# Reshaping a nanobody's interface with a DUF465 protein

The target is a DUF465 domain-containing protein from Robiginitomaculaceae: MSDDHSSDLPNVANDEAAEPSREELEALLEKLRLEHRRVDLEIDALIETGVSDVLKIRRMKKIKLSMKDQIVYLENQLTPDIIA

The starting binder is a 125-residue nanobody: QVQLVESGGGLVQAGGSLRLSCAASGSTRIIGIMGWYRQAPGKQRELVAAITRGGSTDYADSVKGRFTISRGNAKNTVYLQMNSLSVEDTAVYYCAAAPGSDKSVTLSEVIPFYWGQGTQVTVSS

Predicted complex (target, then binder):
Amino acid sequence: MSDDHSSDLPNVANDEAAEPSREELEALLEKLRLEHRRVDLEIDALIETGVSDVLKIRRMKKIKLSMKDQIVYLENQLTPDIIA
Amino acid sequence: QVQLVESGGGLVQAGGSLRLSCAASGSTRIIGIMGWYRQAPGKQRELVAAITRGGSTDYADSVKGRFTISRGNAKNTVYLQMNSLSVEDTAVYYCAAAPGSDKSVTLSEVIPFYWGQGTQVTVSS
């Protein structure tokens, strides 16, 4: 990885950042969807067993919602016109 | 790929200060949130402070008023100014980053995707 050499160090004041490749975006999205599914299944298991308290389940549901927001964000980066 | 590189850790006496730095490189445009987590021996990794690309911040209750997170000029560098340090602040501090919009306000619930190697902060009496 040598992308950091494309920026002149004394002159990195502007906020331009390197664009991810489509392959990178797709890999991130796949990983995040898998984690979202894992969290969803874990919540179901905790409810089914009755072992965990309500606050833990509530926290995990909030994490799941945050993952959904990240998924939507990444989907929009994958050329939204094609997806929509 | 996004790479995160921390610096600034070390040994400091109680009551002292340290400033941690984290530089992000690579495909950083998709990163909307950067932050600092820490892990003390025998404890779970916990969020210390986070900042969005838009400048919103959030802090753990245990560090409010003592720690300040900020962004550098390039906005791909994040700093953690740690003041009034105590022994309880001893931990490995990790820089972390997550994809997302720069308008998210639920910082403590974001799941980081990228992690730095960690930098040790040791506070002695």

The site combines an acidic target loop, running into Pro20, with a helical surface that includes Glu24, Leu28 and residues from Lys62 to Leu74. The binder's CDR1 lies along the loop, while its CDR3 covers the helices. Numbering is sequential along each chain and follows no antibody scheme.

Every structure and effect on binding described here comes from computation, not experiment. Each step makes one or more swaps in the parent, the best design so far.

## CDR1 and CDR3 across the site

Step 1 swaps Pro99 to Val, giving predicted binding about equal to the parent's. Val keeps the backbone hydrogen bond to target Gln70 and the contact with Leu74, and adds packing against Gln70 and Tyr73. The extra contact brings no clear benefit, so the parent stays.

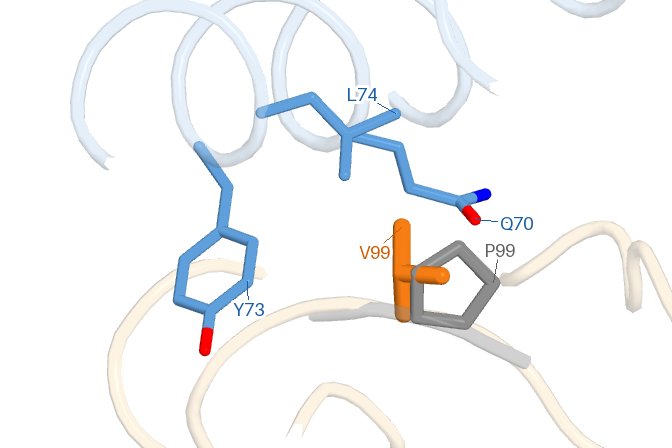
Pro99 to Val, with the old side chain gray, the new one orange, and target Gln70, Tyr73 and Leu74 blue. Only one of the repeated predictions is pictured each time, with dashes for its possible hydrogen bonds; some don't hold up in repeat predictions, and the text doesn't count them.

With Ser27 to Asn, Ala98 to Tyr and Gly100 to Met in step 2, the binder is expected to bind less tightly. In the parent, Ser27 hydrogen-bonds to target Glu24, while positions 98 and 100 only graze target Gln70 and Tyr73. Larger side chains may not fit, but the variant cannot be placed reliably, leaving the cause open.

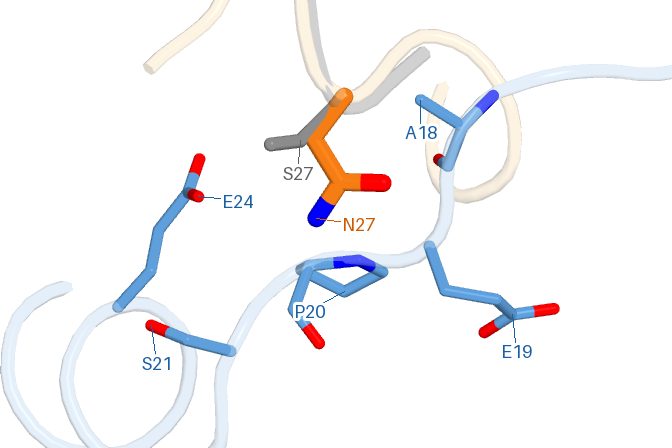
Ser27 to Asn, overlaid on the parent's pose near target Pro20 and Glu24.

When step 3 changes Thr28 to Phe, predicted affinity stays about the same. Thr only brushes target Ala17 and Ala18, whereas Phe rests against Glu16 and Ala17. Binder Gly26 also gains a backbone hydrogen bond with target Ala18. These additions make little difference, and Thr remains.

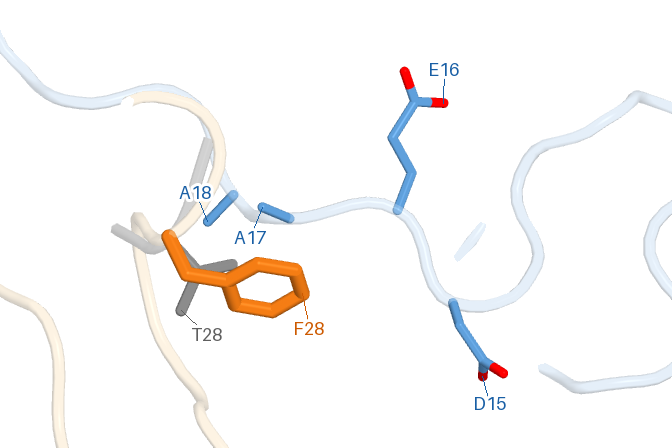
Thr28 to Phe beside target Glu16, Ala17 and Ala18.

Step 4 pairs Glu109 to Ser with Tyr114 to Thr, and the computed call is worse. The original side chains lie against target Lys62 and Leu28, respectively. Shortening them may sacrifice that packing, though there is no dependable model of the complex to show it.

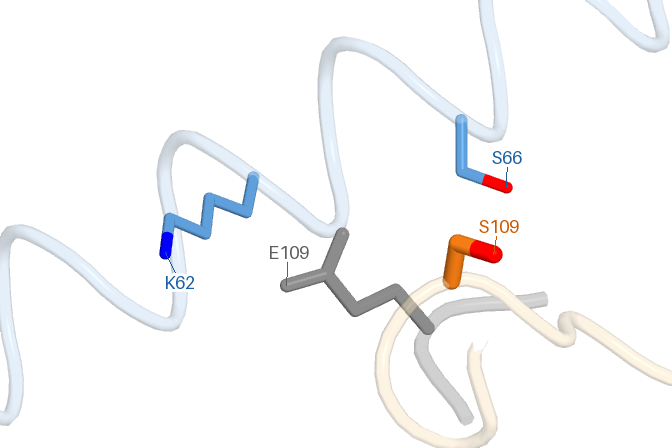
Glu109 to Ser, overlaid on the parent's pose near target Lys62 and Ser66.

Step 5, Ile30 to Gly with Tyr114 to Ile, produces looser predicted binding than the parent. Gly has no side chain to replace the one touching target Pro20, and position 114 loses the ring that meets target Leu28. Either could matter, and the binder's placement is again uncertain.

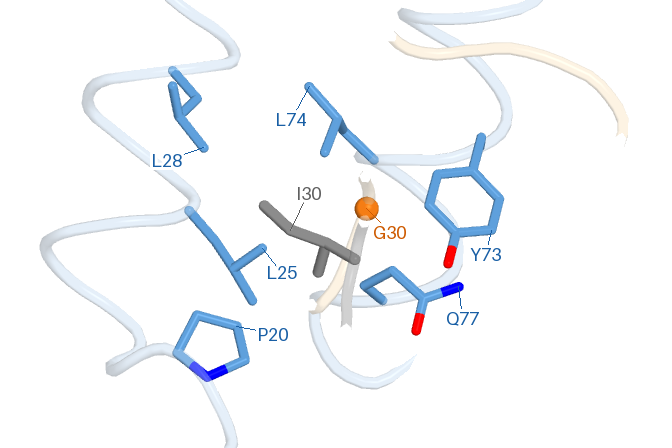
Ile30 to Gly, overlaid on the parent's pose near target Pro20, Tyr73 and Leu74.

## The acidic loop and the Lys62 helix

With Arg29 to Ser, Ser108 to Glu and Ile111 to Val in step 6, the binder is expected to bind more tightly. Ser29 gives up Arg's salt bridge to target Glu19 and hydrogen bond to Gln77, but hydrogen-bonds to Glu19 and the Ala18 backbone and packs against Ala17.

Binder position 108, previously without a steady partner, now forms a salt bridge with target Lys62 and a backbone hydrogen bond to Arg59, while binder Glu109 leaves that lysine. Val111 still touches target Ile63 and Met67 and adds a backbone hydrogen bond to Gln70. Better polar pairing may explain the gain, though no swap can be credited alone. This design becomes the parent.

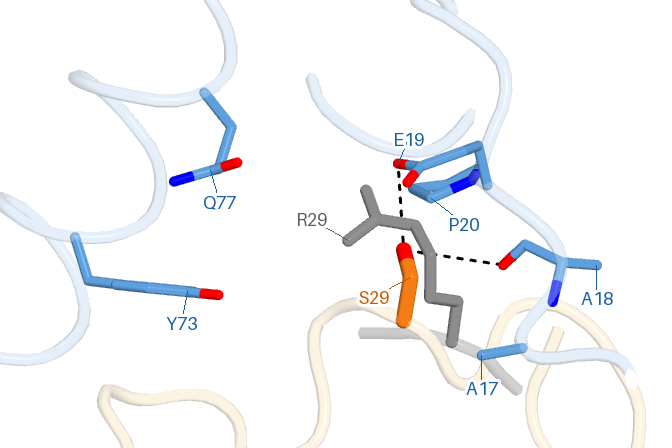
Arg29 to Ser beside target Ala17, Ala18, Glu19 and Gln77.

When step 7 changes Glu109 to Asn and Val111 to Leu, affinity is predicted to decrease. Asn keeps the backbone hydrogen bond to target Ser66 and also bonds to it through its side chain. Leu retains Val's contacts with target Ile63, Met67 and Gln70. These contacts do not explain the decline.

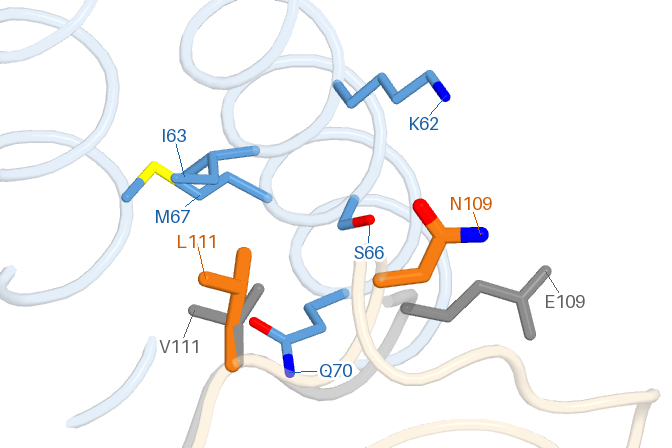
Val111 to Leu and Glu109 to Asn against target Ile63, Ser66 and Met67.

For step 8, Thr28 to Glu, the computed verdict is worse. The backbone pairing with target Ala18 survives, and Glu adds packing there. Since bulky Phe is tolerated in an earlier parent, charge is a likelier cause than size: this target loop already carries Asp15, Glu16 and Glu19.

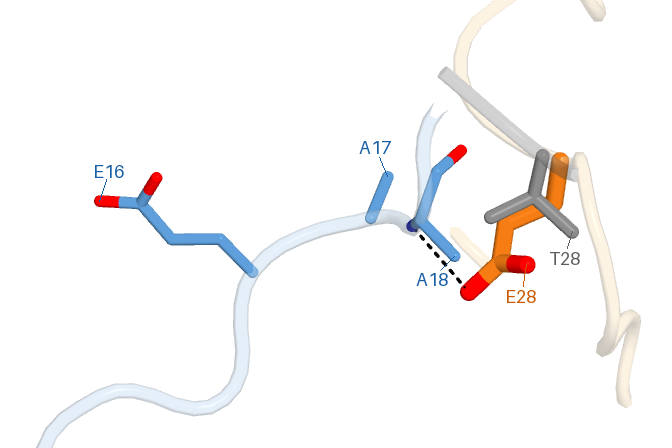
Thr28 to Glu beside target Glu16, Ala17 and Ala18.

## Around target Leu28 and Pro20

Step 9, Phe113 to Gln, produces much tighter predicted binding than the parent. Phe simply packs against target Leu28, Lys31 and Leu32. Gln still touches the leucines, and its amide hydrogen-bonds to target Lys31 and Gln70. Binder Glu108 also gains packing against target Lys62. The spot around position 113 seems to reward a side chain that can satisfy polar groups beside the leucines. Gln113 is carried forward.

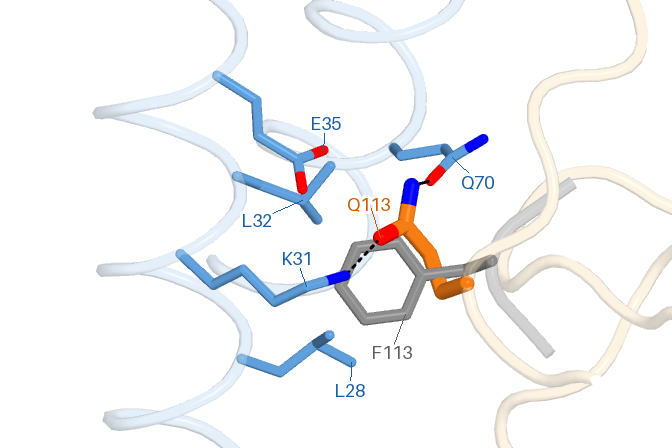
Phe113 to Gln among target Leu28, Lys31, Leu32 and Gln70.

With Ile30 to Trp in step 10, the binder is expected to bind far less tightly. Ile nestles among target Pro20, Tyr73 and Leu74. Trp reaches target Leu25 and Leu28 but loses Tyr73, and binder Glu108 loses its packing against target Lys62. The large ring probably fits this hydrophobic space poorly, despite its reach.

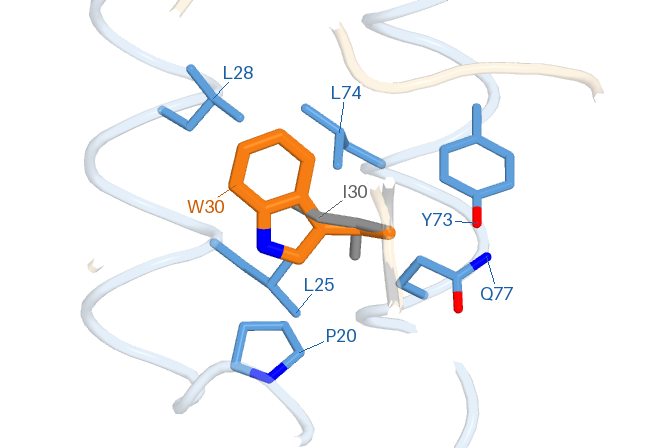
Ile30 to Trp among target Pro20, Leu25, Leu28, Tyr73 and Leu74.

When step 11 changes Ser27 to Trp and Ile30 to Val, predicted affinity falls sharply. Trp spreads over target Pro20, Glu24 and Leu28 without Ser's hydrogen bond to Glu24, and the shorter Val misses target Tyr73. Binder Gln1 also loses its bond to target Glu24, and binder Gln113 its contact with target Leu28. Either swap could be responsible.

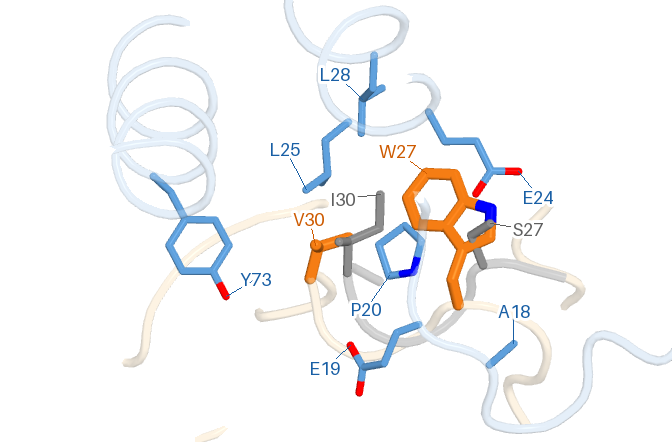
Ser27 to Trp and Ile30 to Val near target Pro20, Glu24, Leu28 and Tyr73.

For step 12, Gln113 to Tyr, the computed call is far worse. Tyr lies against target Lys31 and Leu32, but loses Leu28 and the hydrogen bonds to Lys31 and Gln70. Both Phe and Tyr trail Gln here, suggesting that a rigid ring, even with a hydroxyl, cannot stand in for a flexible amide.

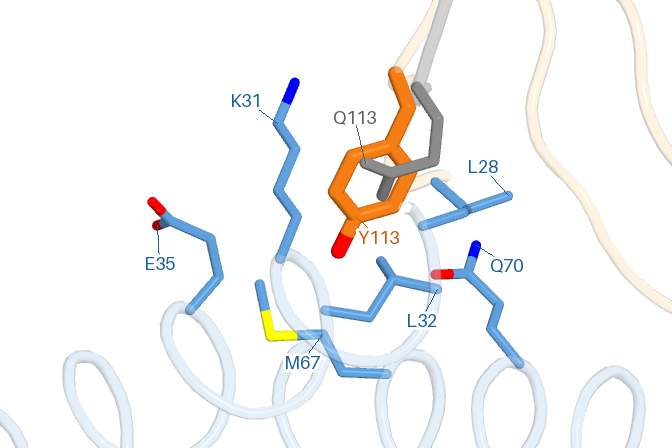
Gln113 to Tyr among target Leu28, Lys31, Leu32 and Gln70.

## From Glu19 and Glu24 to the Gln70 helix

Step 13 combines Ser29 to Arg, Pro99 to Val and Glu109 to Met, producing roughly equivalent predicted binding. Arg trades Ser's side-chain hydrogen bonds for a salt bridge to target Glu19 and a bond to Gln77. Val adds a backbone hydrogen bond to target Gln70, and Met leans on target Arg59 and Lys62. Elsewhere, packing is gained at target Glu24 and Leu25, but binder Ile30, Glu108 and Val111 lose it at target Leu74, Lys62 and Ile63, respectively. Gains and losses may cancel, and the parent stays.

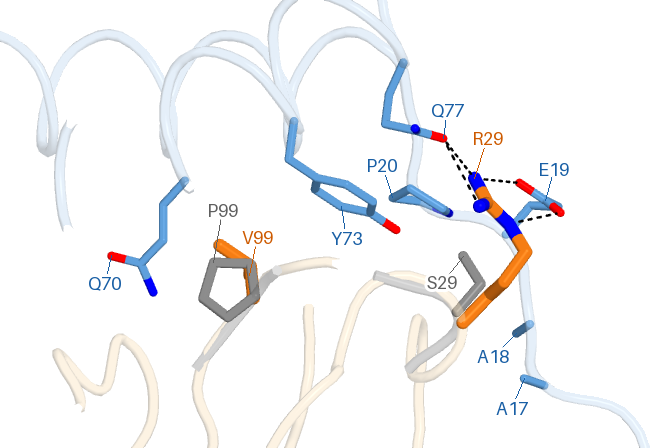
Ser29 to Arg and Pro99 to Val near target Glu19, Gln70 and Gln77.

With Ser27 to Leu in step 14, the binder is expected to bind much less tightly. Leu still touches target Pro20, but its side chain cannot hydrogen-bond to Glu24. The binder shifts, and its Thr28 and Ser29 lose their hydrogen bonds to target Ala18. New packing at target Leu25 and Leu28 does not compensate. Small, polar Ser27 appears to keep CDR1 aligned with the loop.

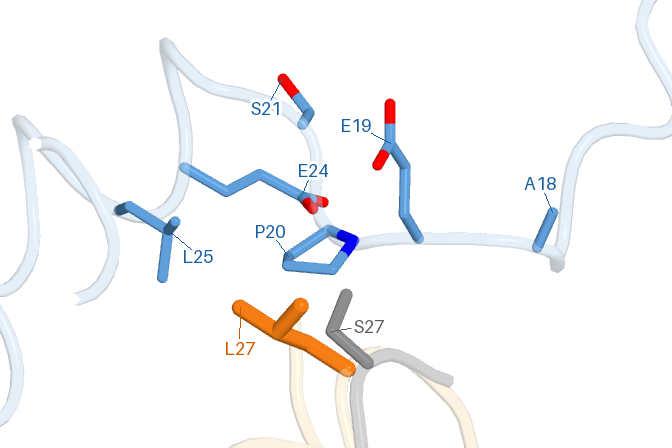
Ser27 to Leu beside target Ala18, Pro20 and Glu24.

When step 15 changes Pro99 to Val and Tyr114 to Phe, affinity is predicted to increase. Val, which has the backbone NH that Pro lacks, keeps the packing against target Gln70 and Leu74 and gains a backbone hydrogen bond to Gln70. Phe settles against target Leu28, which Tyr only skims in the parent.

Meanwhile, binder Ile30 loses target Leu74, and binder Gln113 loses its bond to target Lys31 and contact with Leu32. Val99 alone is neutral in step 1, but Phe114 is never tested alone, so the credit belongs to the pair. Both enter the parent.

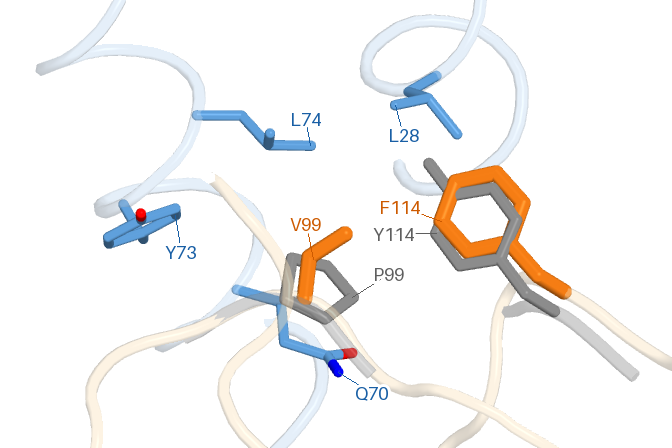
Pro99 to Val and Tyr114 to Phe near target Leu28, Gln70 and Leu74.

Step 16 brings Ser27 to Glu, Ser29 to Leu and Glu109 to Arg, and the computed verdict is worse. Glu27 puts a negative charge beside target Glu24 in place of a hydrogen bond. Leu29 keeps the backbone pairing with target Ala18 but lacks Ser's side-chain bonds. Arg109 gains a salt bridge to target Asp69 and a hydrogen bond to Ser66, which the CDR1 losses plausibly outweigh.

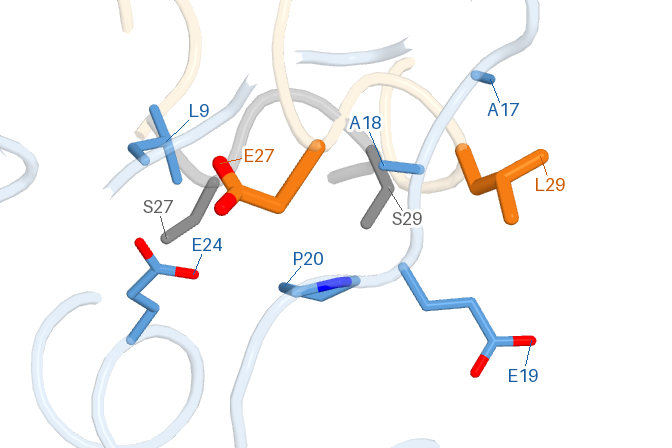
Ser29 to Leu and Ser27 to Glu along target Ala18, Glu19, Pro20 and Glu24.

Step 17, Thr106 to Asp, leaves predicted binding about level with the parent's. Thr has no stable contact, and Asp only just reaches target Lys62, perhaps too marginally for the opposite charges to help. Thr stays.

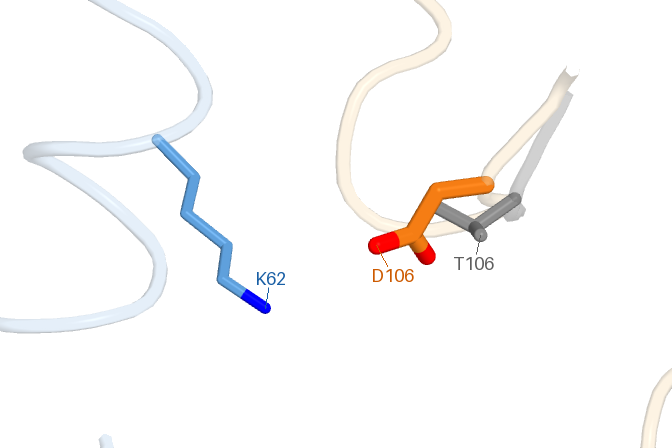
Thr106 to Asp near target Lys62.

With Ser29 to Arg, Val99 to Pro and Val111 to Ile in step 18, the binder is expected to bind less tightly. Arg again exchanges Ser's side-chain hydrogen bonds for a salt bridge to target Glu19, Pro loses the backbone bond to target Gln70, and Ile matches Val's contacts. Binder Gln113 regains target Lys31 and Leu32. The lost hydrogen bonds may account for the decline, but the swaps cannot be separated, and none is kept.

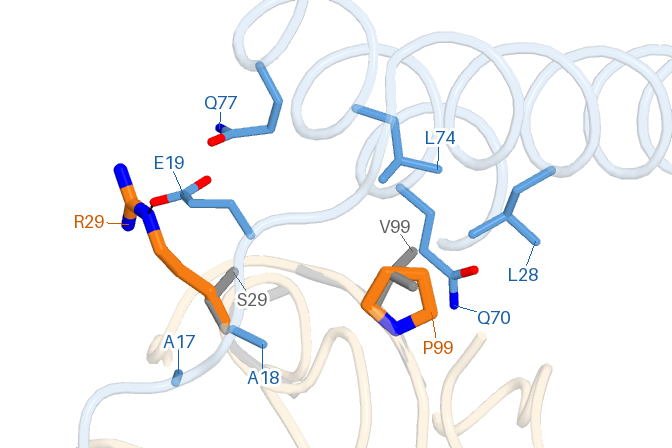
Ser29 to Arg and Val99 to Pro near target Ala18, Glu19, Gln70 and Leu74.

## The whole interface

The best design is the parent from step 15, which carries Arg29 to Ser, Pro99 to Val, Ser108 to Glu, Ile111 to Val, Phe113 to Gln and Tyr114 to Phe. Its interface is modelled with confidence, and its predicted binding is far better than the starting binder's.

Its sequence is: QVQLVESGGGLVQAGGSLRLSCAASGSTSIIGIMGWYRQAPGKQRELVAAITRGGSTDYADSVKGRFTISRGNAKNTVYLQMNSLSVEDTAVYYCAAAVGSDKSVTLEEVVPQFWGQGTQVTVSS

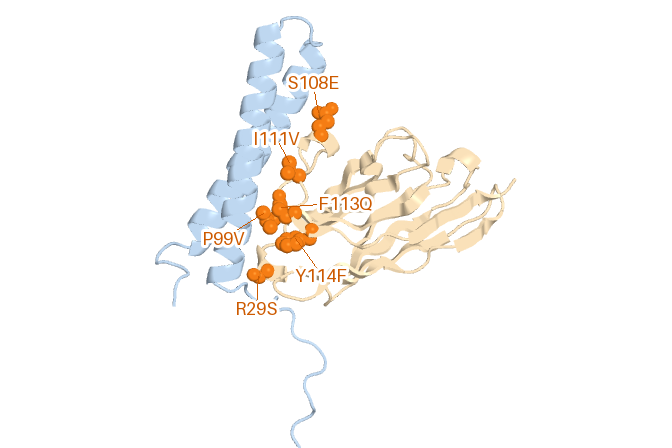
The final complex, with the target pale blue, the binder pale orange and side chains that differ from the start as orange spheres.

In CDR1, the predictions favor small hydrogen-bonding side chains: Ser27 facing target Glu24 and, less certainly, Ser29 facing target Glu19, with the backbone paired to target Ala18. Binder position 30 suits a medium hydrophobic residue, Ile, against target Pro20 and Tyr73.

In CDR3, the clearest preference is for Gln113, whose amide reaches target Gln70. Evidence from combined swaps also supports Val99 and Val111, which bond to that glutamine through their backbones while covering target Leu74, Ile63 and Met67. It likewise supports acidic Glu108 opposite target Lys62 and aromatic Phe114 on target Leu28.

The predictions argue against bulky or acidic residues at binder position 27, negative charge at 28, Trp at 30 and aromatic rings at 113. On this target, they generally favor preserving well-placed hydrogen bonds over adding packing.